The target is a hemerythrin-like domain-containing protein.

Target sequence: MDDITALILDDHAAFRRGFARLDDAADTEQMRAIWEPLALHLEIHAEAEERLLYPHLLKKGGEDADDETLDAIKDHNKIRDAIDKAREQEIGSDEWWAAVWEARKENTEHLGEEEDEGLPDFRRHATPELRAELAAKWLLFYGEHPSGKGLTFHDKNPEKYVEQNS

Starting minibinder sequence: MKKLSLSEIFLLIIKEFKIANYAMDSPENARNFTDEQAKEMEELIEVIRVQLKDKDFASRTIKYFEKVLEAVKEAKQ

Computed backbone of the complex, before any changes:
Amino acid sequence: MDDITALILDDHAAFRRGFARLDDAADTEQMRAIWEPLALHLEIHAEAEERLLYPHLLKKGGEDADDETLDAIKDHNKIRDAIDKAREQEIGSDEWWAAVWEARKENTEHLGEEEDEGLPDFRRHATPELRAELAAKWLLFYGEHPSGKGLTFHDKNPEKYVEQNS
Amino acid sequence: MKKLSLSEIFLLIIKEFKIANYAMDSPENARNFTDEQAKEMEELIEVIRVQLKDKDFASRTIKYFEKVLEAVKEAKQ
């Protein structure tokens, strides 16, 4: 069934493949061609979750939903910060790779926690109708923002985010 | 026009977004978009306009589908 959690998992698989492709990049042109779309996709994905998944998890989820959301916003900030660091570095430099590896590490930990905790919590507590509605809204969000047009990707205060969306 | 449940409407929208996203991936994909697909998308636009309560989501979804239909028309010129 195509629901928001299935679409999120599809993106997670794409990220894993994107980082794996980076291992085989032969030169800085390939590094750029793989990394820049991957980094943008990571940023758009985090924004989509913050607009569509986590507000509804906070309202519908179980007793752990606040902590799951708090941790997710912290993780998204760390990923955005690593991407920002990479933007400030020469592609292919040691500093650039350190930032890319930081993004990979933070993303890997985030995906694992989300797949084991936040997504199952949402599936247990959200109706199939809500999950389908949010899938439609997720796909619209991507369609309205090709290549991220019209979006900005800023860190959010995790405690304030949870308070504002509760 | 037959009245659909909210679940039926959302499942149709998801289906059409996947077709739309594929068509928008390249001019070649847009050229392969069939007249039947266009008719189905136009029919869904009317269902959304008439039946969907969330009017902001409805208007934005219709706008996106109309952009797709226009891109398909241009690719087939």

Every structure and every change in binding described here is a computed prediction, not a measurement.

## Mutant 1: F10→Y

Following F10→Y, predicted binding to the target is enhanced. On the binder's first helix, F10 rests against the target's A132 and E133, and tyrosine keeps the same partners. Its hydroxyl may suit the polar surroundings of the glutamate, though no new contact accounts for the gain. This mutant becomes the parent sequence, on which the next mutation is made.

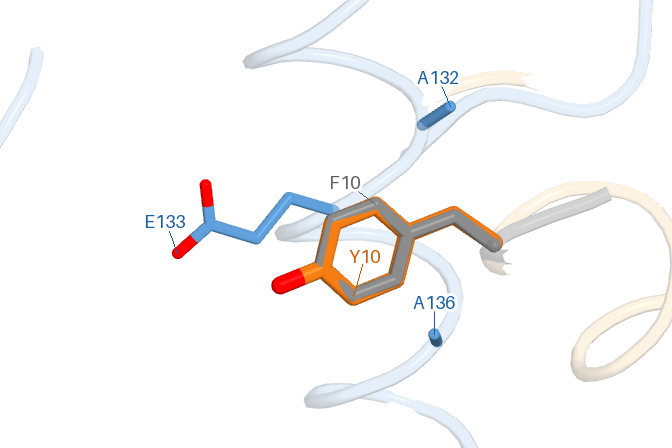
F10→Y beside target A132, E133 and A136, with the old side chain in gray, the new one in orange and target residues in blue. In every panel, a dashed line is a polar contact in that particular model; the text goes by what most predictions agree on, which may be fewer bonds.

## Mutant 2: Y10→D

The computed effect of Y10→D is strongly unfavorable for binding. Aspartate still reaches target A132 and E133, but it replaces a broad ring with a small negative group beside a glutamate, probably adding repulsion while covering less surface. The binder's L6 also loses contact with target E129. The parent sequence keeps Y10.

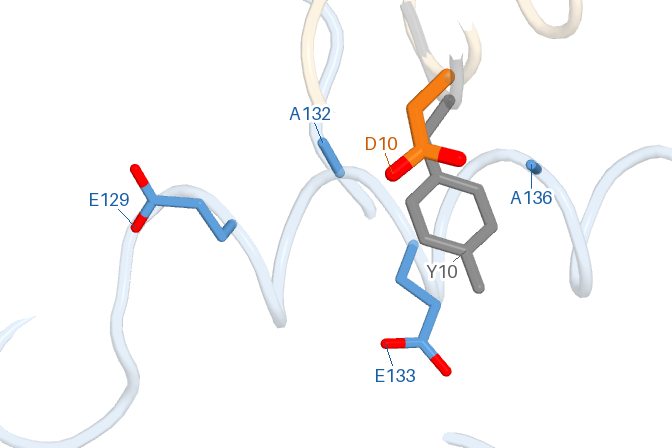
Y10→D with target residues E129, A132, E133 and A136.

## Mutant 3: F57→V

Binding after F57→V is expected to be much weaker. From the binder's fourth helix, F57 lies across target A136, K137 and L140, whereas valine reaches only K137. Binder Y10 picks up target A136, and binder L6 leaves target E129. Valine is hydrophobic but apparently too short to span this patch, so F57 stays.

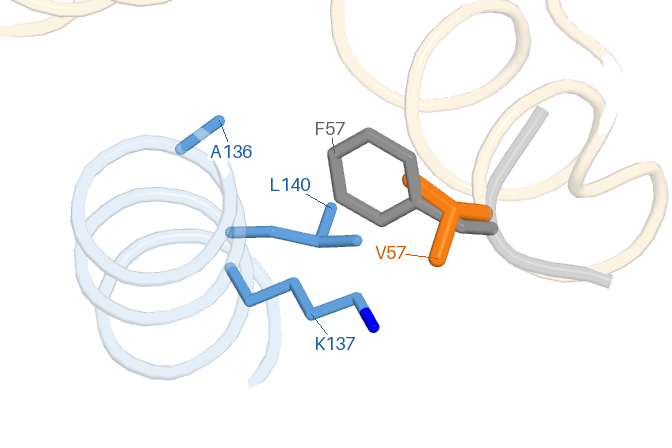
F57→V alongside the target's A136, K137 and L140.

## Mutant 4: R60→D

Predicted affinity is compromised by R60→D. Also on the fourth helix, R60 leans on target L140 and forms a salt bridge with E144. Aspartate gives up both and puts a negative charge near E144, a likely source of repulsion.

Nearby charges rearrange too: the bridge from binder D54 to target K137 disappears, and one forms between binder K55 and target E133. The parent sequence retains R60.

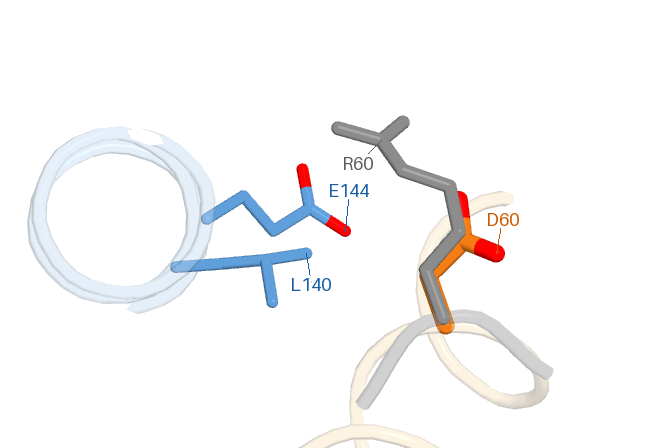
R60→D next to target L140 and E144.

## Mutant 5: I13→F

Following I13→F, modelled binding is sharply reduced. I13, on the first helix, touches target A136, and phenylalanine extends to L140 as well. However, its binder neighbor I14 loses target A132 and A135. The bulkier ring may disturb the close fit between the helices, costing more than its added contact is worth. I13 is kept.

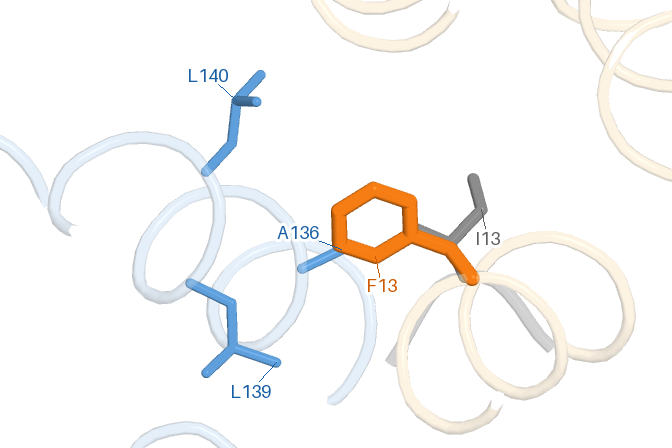
I13→F with the target's A136, L139 and L140.

## Mutant 6: I14→Y

I14→Y has an unfavorable predicted effect on binding. This first-helix isoleucine nestles among target D2, A132, A135, A136 and L139. Tyrosine reaches the target's L7 but loses A132 and A136. Binder Y10 also comes off A132, and the salt bridge from binder K18 to target D2 breaks. The alanine-lined surface seems to suit a more compact side chain, and I14 remains.

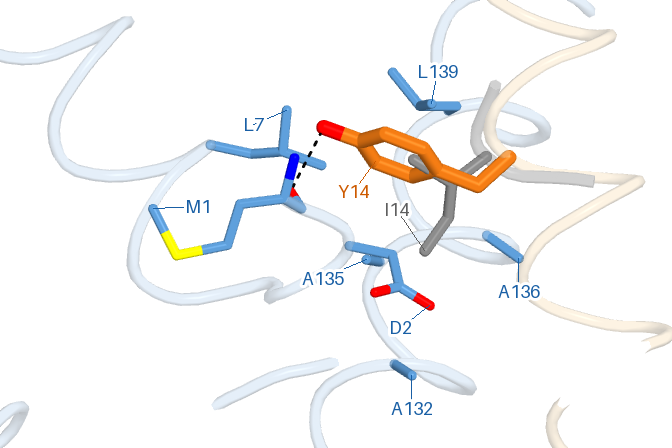
I14→Y among target residues including D2, L7, A132, A135, A136 and L139.

## Mutant 7: R60→Y

Binding after R60→Y is predicted to fall steeply. Tyrosine cannot replace arginine's charge pairing with target E144, which may contribute. However, this mutant cannot be placed on the target reliably, so its contacts are unknown and the explanation is tentative. The parent sequence is unchanged.

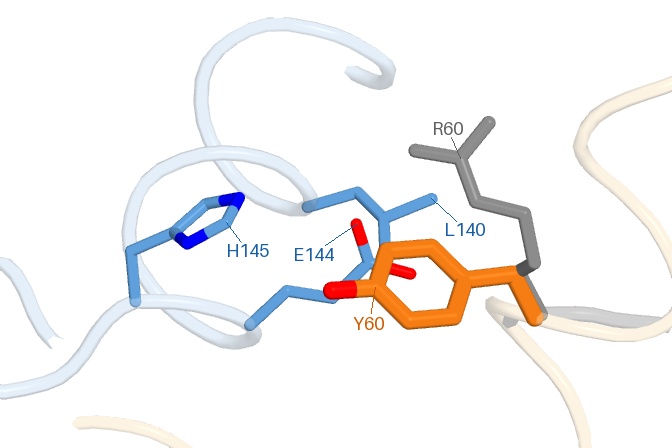
R60→Y overlaid on the parent sequence's pose, with target L140, E144 and H145.

## Mutant 8: R60→Q

With R60→Q, computed affinity is lower. Glutamine only grazes target L140 and E144, and the surrounding salt bridges rearrange as they do with aspartate. Since a neutral replacement also falls short, repulsion is probably not the whole story: arginine's reach and positive charge both appear useful. R60 stays.

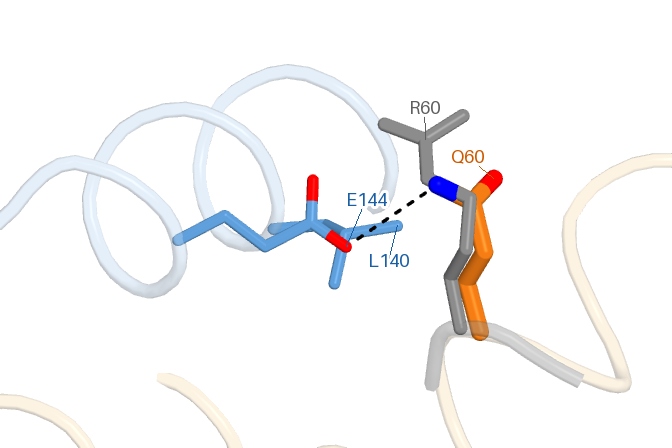
R60→Q beside the target's L140 and E144.

## Mutant 9: T61→V

Following T61→V, predicted binding is reduced. The mutation swaps a hydroxyl for a methyl group on the binder's fourth helix. Threonine and valine both just brush target L140, and no other contact changes, so the contacts do not explain the loss. T61 is retained.

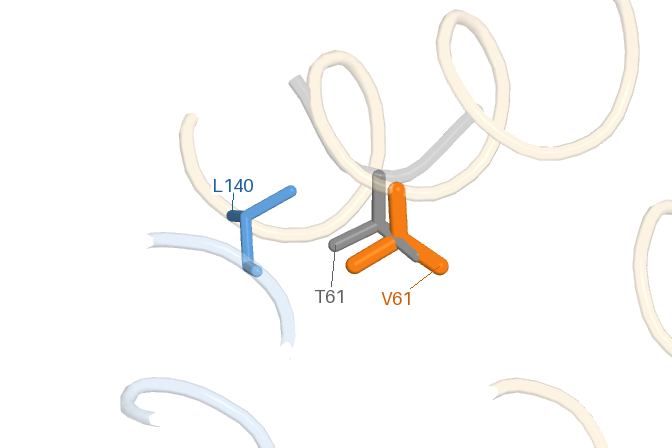
T61→V near target L140.

## Mutant 10: S7→L

The modelled effect of S7→L is favorable for binding. Early in the binder's first helix, serine hardly reaches target E129, while leucine settles against both P128 and E129. Binder L6 lets go of E129 in the process. The larger side chain plausibly helps by covering the proline ring and the nonpolar stem of the glutamate. S7→L joins F10→Y in the parent sequence.

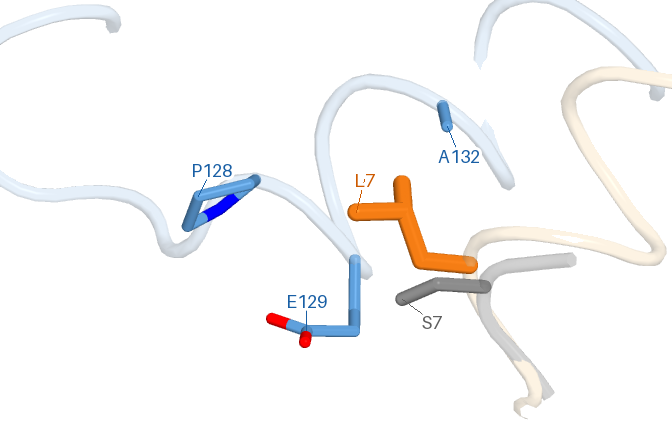
S7→L with target residues P128, E129 and A132.

## Mutant 11: F57→K

Binding after F57→K is expected to weaken. Lysine forms a salt bridge with target E133, but it abandons A136 and L140 and brings its positive charge close to target K137.

Elsewhere, binder K18 and N21 gain contacts with target L139, as does binder Y64 with target L140, while binder I13 loses its packing and D54 its salt bridge. The gains apparently cannot make up for the missing ring, and F57 is kept.

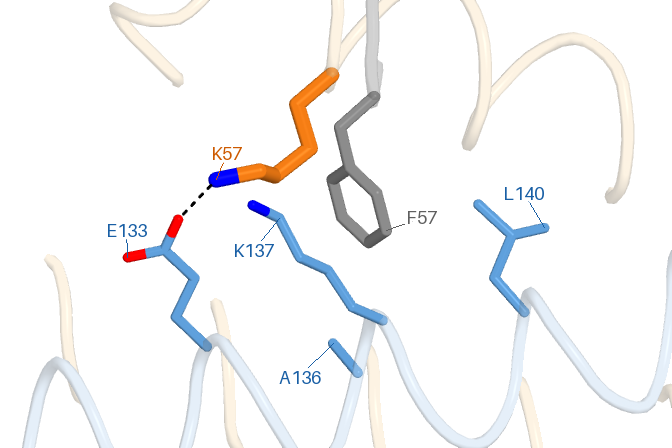
F57→K alongside target E133, A136, K137 and L140.

## Mutant 12: F17→Y

Predicted affinity suffers with F17→Y. Either ring at this first-helix position sits against target L139 and L140, but in the mutant, binder Y64 loses touch with target G143. A hydroxyl may be awkward beside these leucines, whether through its polarity or its extra length. The mutation is not carried forward.

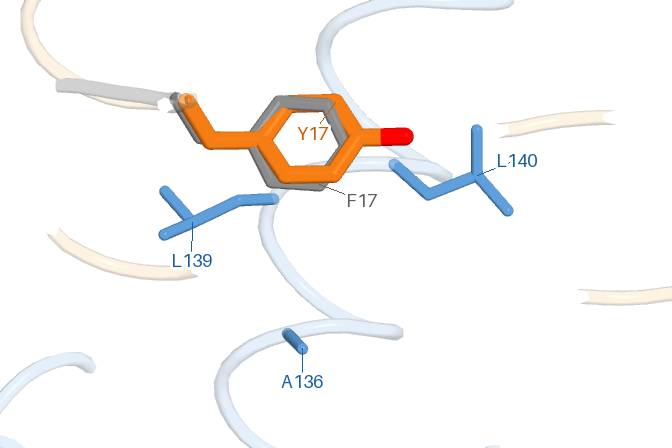
F17→Y with the target's A136, L139 and L140.

## Mutant 13: Y10→K

Following Y10→K, computed binding is greatly reduced. Lysine makes a salt bridge with target E133 but no longer covers A132. Binder L7 also loses target P128, and binder I13 loses target A136. With both a negative and a positive replacement faring badly, ring packing seems to matter more here than charge. Y10 remains.

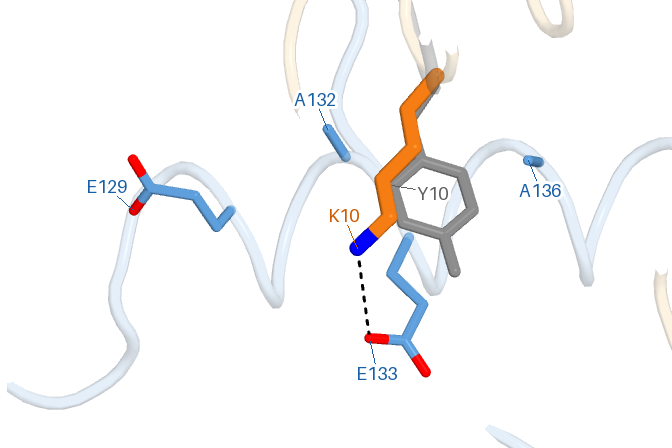
Y10→K beside target E129, A132, E133 and A136.

## Mutant 14: F17→L

F17→L has a favorable predicted effect on binding. Leucine holds on to target L139 and L140 and adds A136. Around it, binder K18 now rests on L139, binder N21 hydrogen-bonds to that residue's backbone, and binder Y64 reaches L140.

The smaller, branched side chain may let the surfaces settle together. Those surrounding contacts also appear with F57→K, though, so they do not guarantee a gain by themselves. F17→L enters the parent sequence.

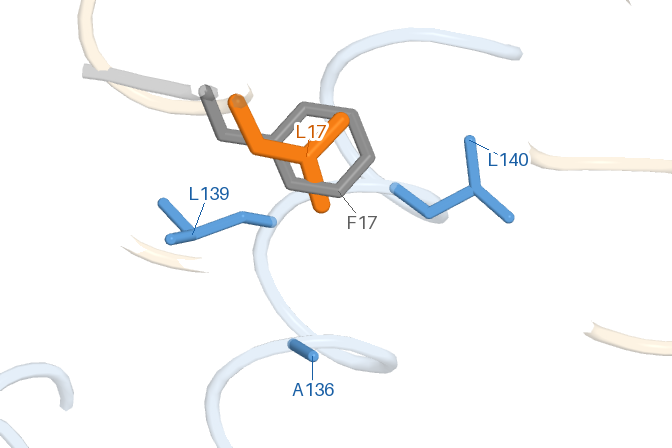
F17→L next to target residues A136, L139 and L140.

## Mutant 15: T61→L

Binding after T61→L is predicted to be about the same. Leucine turns threonine's glancing contact with target L140 into proper packing, without a clear benefit. Perhaps there is little left to gain, since binder L17, F57, R60 and Y64 already touch that residue. The parent sequence keeps T61.

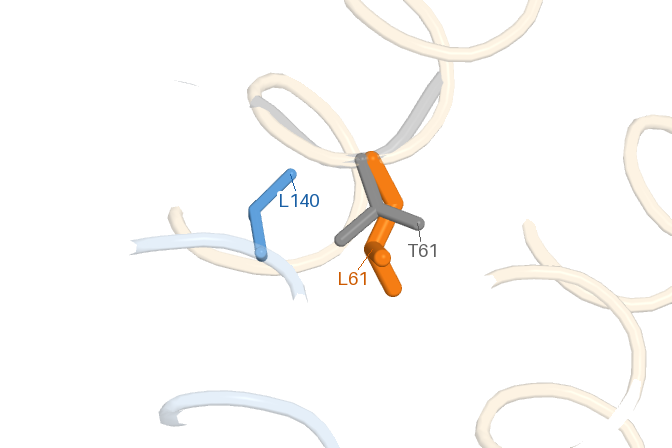
T61→L beside the target's L140.

## Mutant 16: R60→Y

Modelled affinity is compromised by R60→Y, now made in a parent sequence carrying L7 and L17. This time the contacts can be read: tyrosine merely skims target L140 and E144, and arginine's salt bridge is gone, which likely explains much of the drop. Binder L6, Y10 and F57 gain some packing, but I13 loses its contact and D54 its salt bridge. R60 is retained.

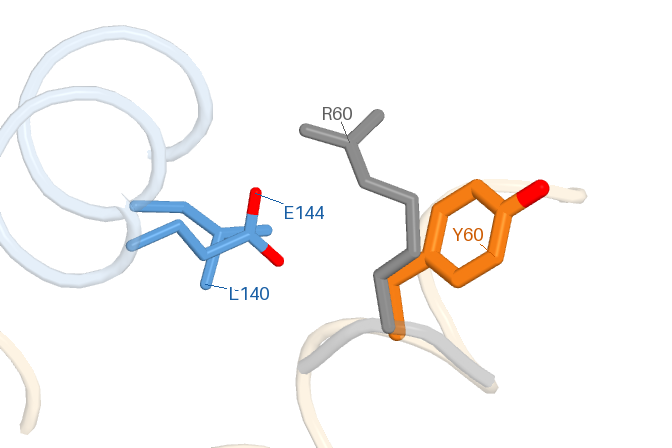
R60→Y with target L140 and E144.

## Mutant 17: N21→R

Following N21→R, predicted binding is essentially unaltered. On the first helix, N21 hydrogen-bonds to the backbone of target L139, whereas arginine makes only faint contact with target Y142. That hydrogen bond therefore seems to be dispensable. With no clear gain, N21 stays.

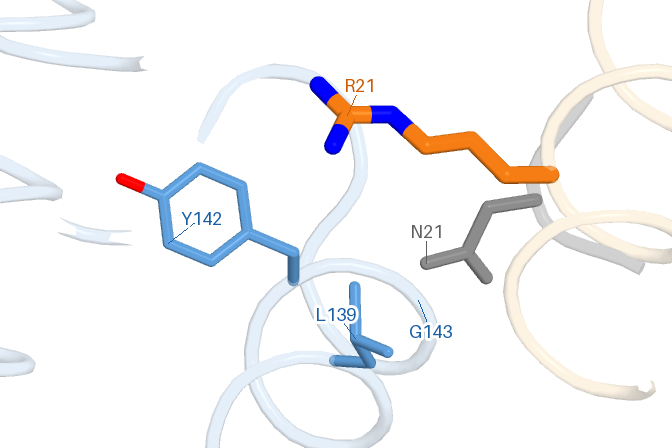
N21→R near the target's L139, Y142 and G143.

## What this target wants from a binder

The best design overall is S7→L + F10→Y + F17→L. It is predicted to bind far better than the starting minibinder, and its interface is modelled with confidence.

Final sequence: MKKLSLLEIYLLIIKELKIANYAMDSPENARNFTDEQAKEMEELIEVIRVQLKDKDFASRTIKYFEKVLEAVKEAKQ

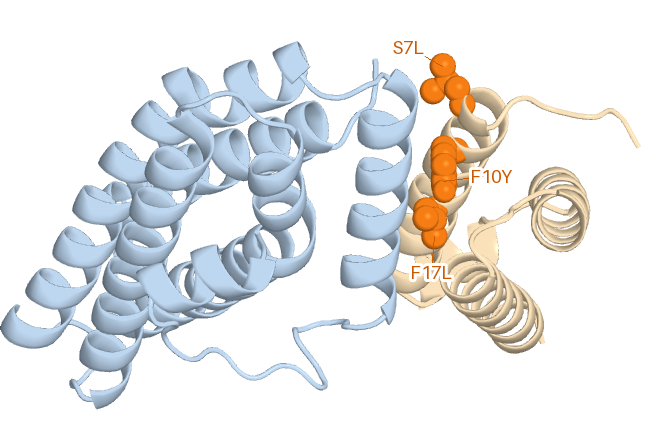
The final complex, with the target in pale blue, the binder in pale orange and the side chains that differ from the start as orange spheres.

The predictions favor a binder whose first and fourth helices lay well-sized, largely nonpolar side chains along the target's helical stretch from P128 to E144. On the first helix, that means leucine at position 7 to reach target P128 and E129, and an aromatic ring at 10, preferably tyrosine, over A132 and E133. Binder positions 13, 14 and 17 do best with branched aliphatic residues (isoleucine, isoleucine and leucine) against the target's alanines and leucines. On the fourth helix, phenylalanine at 57 spans target A136, K137 and L140.

Charge appears most useful beside this hydrophobic core. Binder R60 pairs with target E144 and outperforms every replacement tried, while binder K18 pairs with target D2, though it is never varied. Positions 21 and 61 offer no predicted gain from the mutations tested, and valine at 61 is a setback.

The predictions disfavor aromatic bulk at 13, 14 and 17, a charged residue at 10, valine or lysine at 57, and the loss of arginine at 60. In particular, trading a well-packed ring for a salt bridge to target E133 lowers predicted binding at both positions where it happens.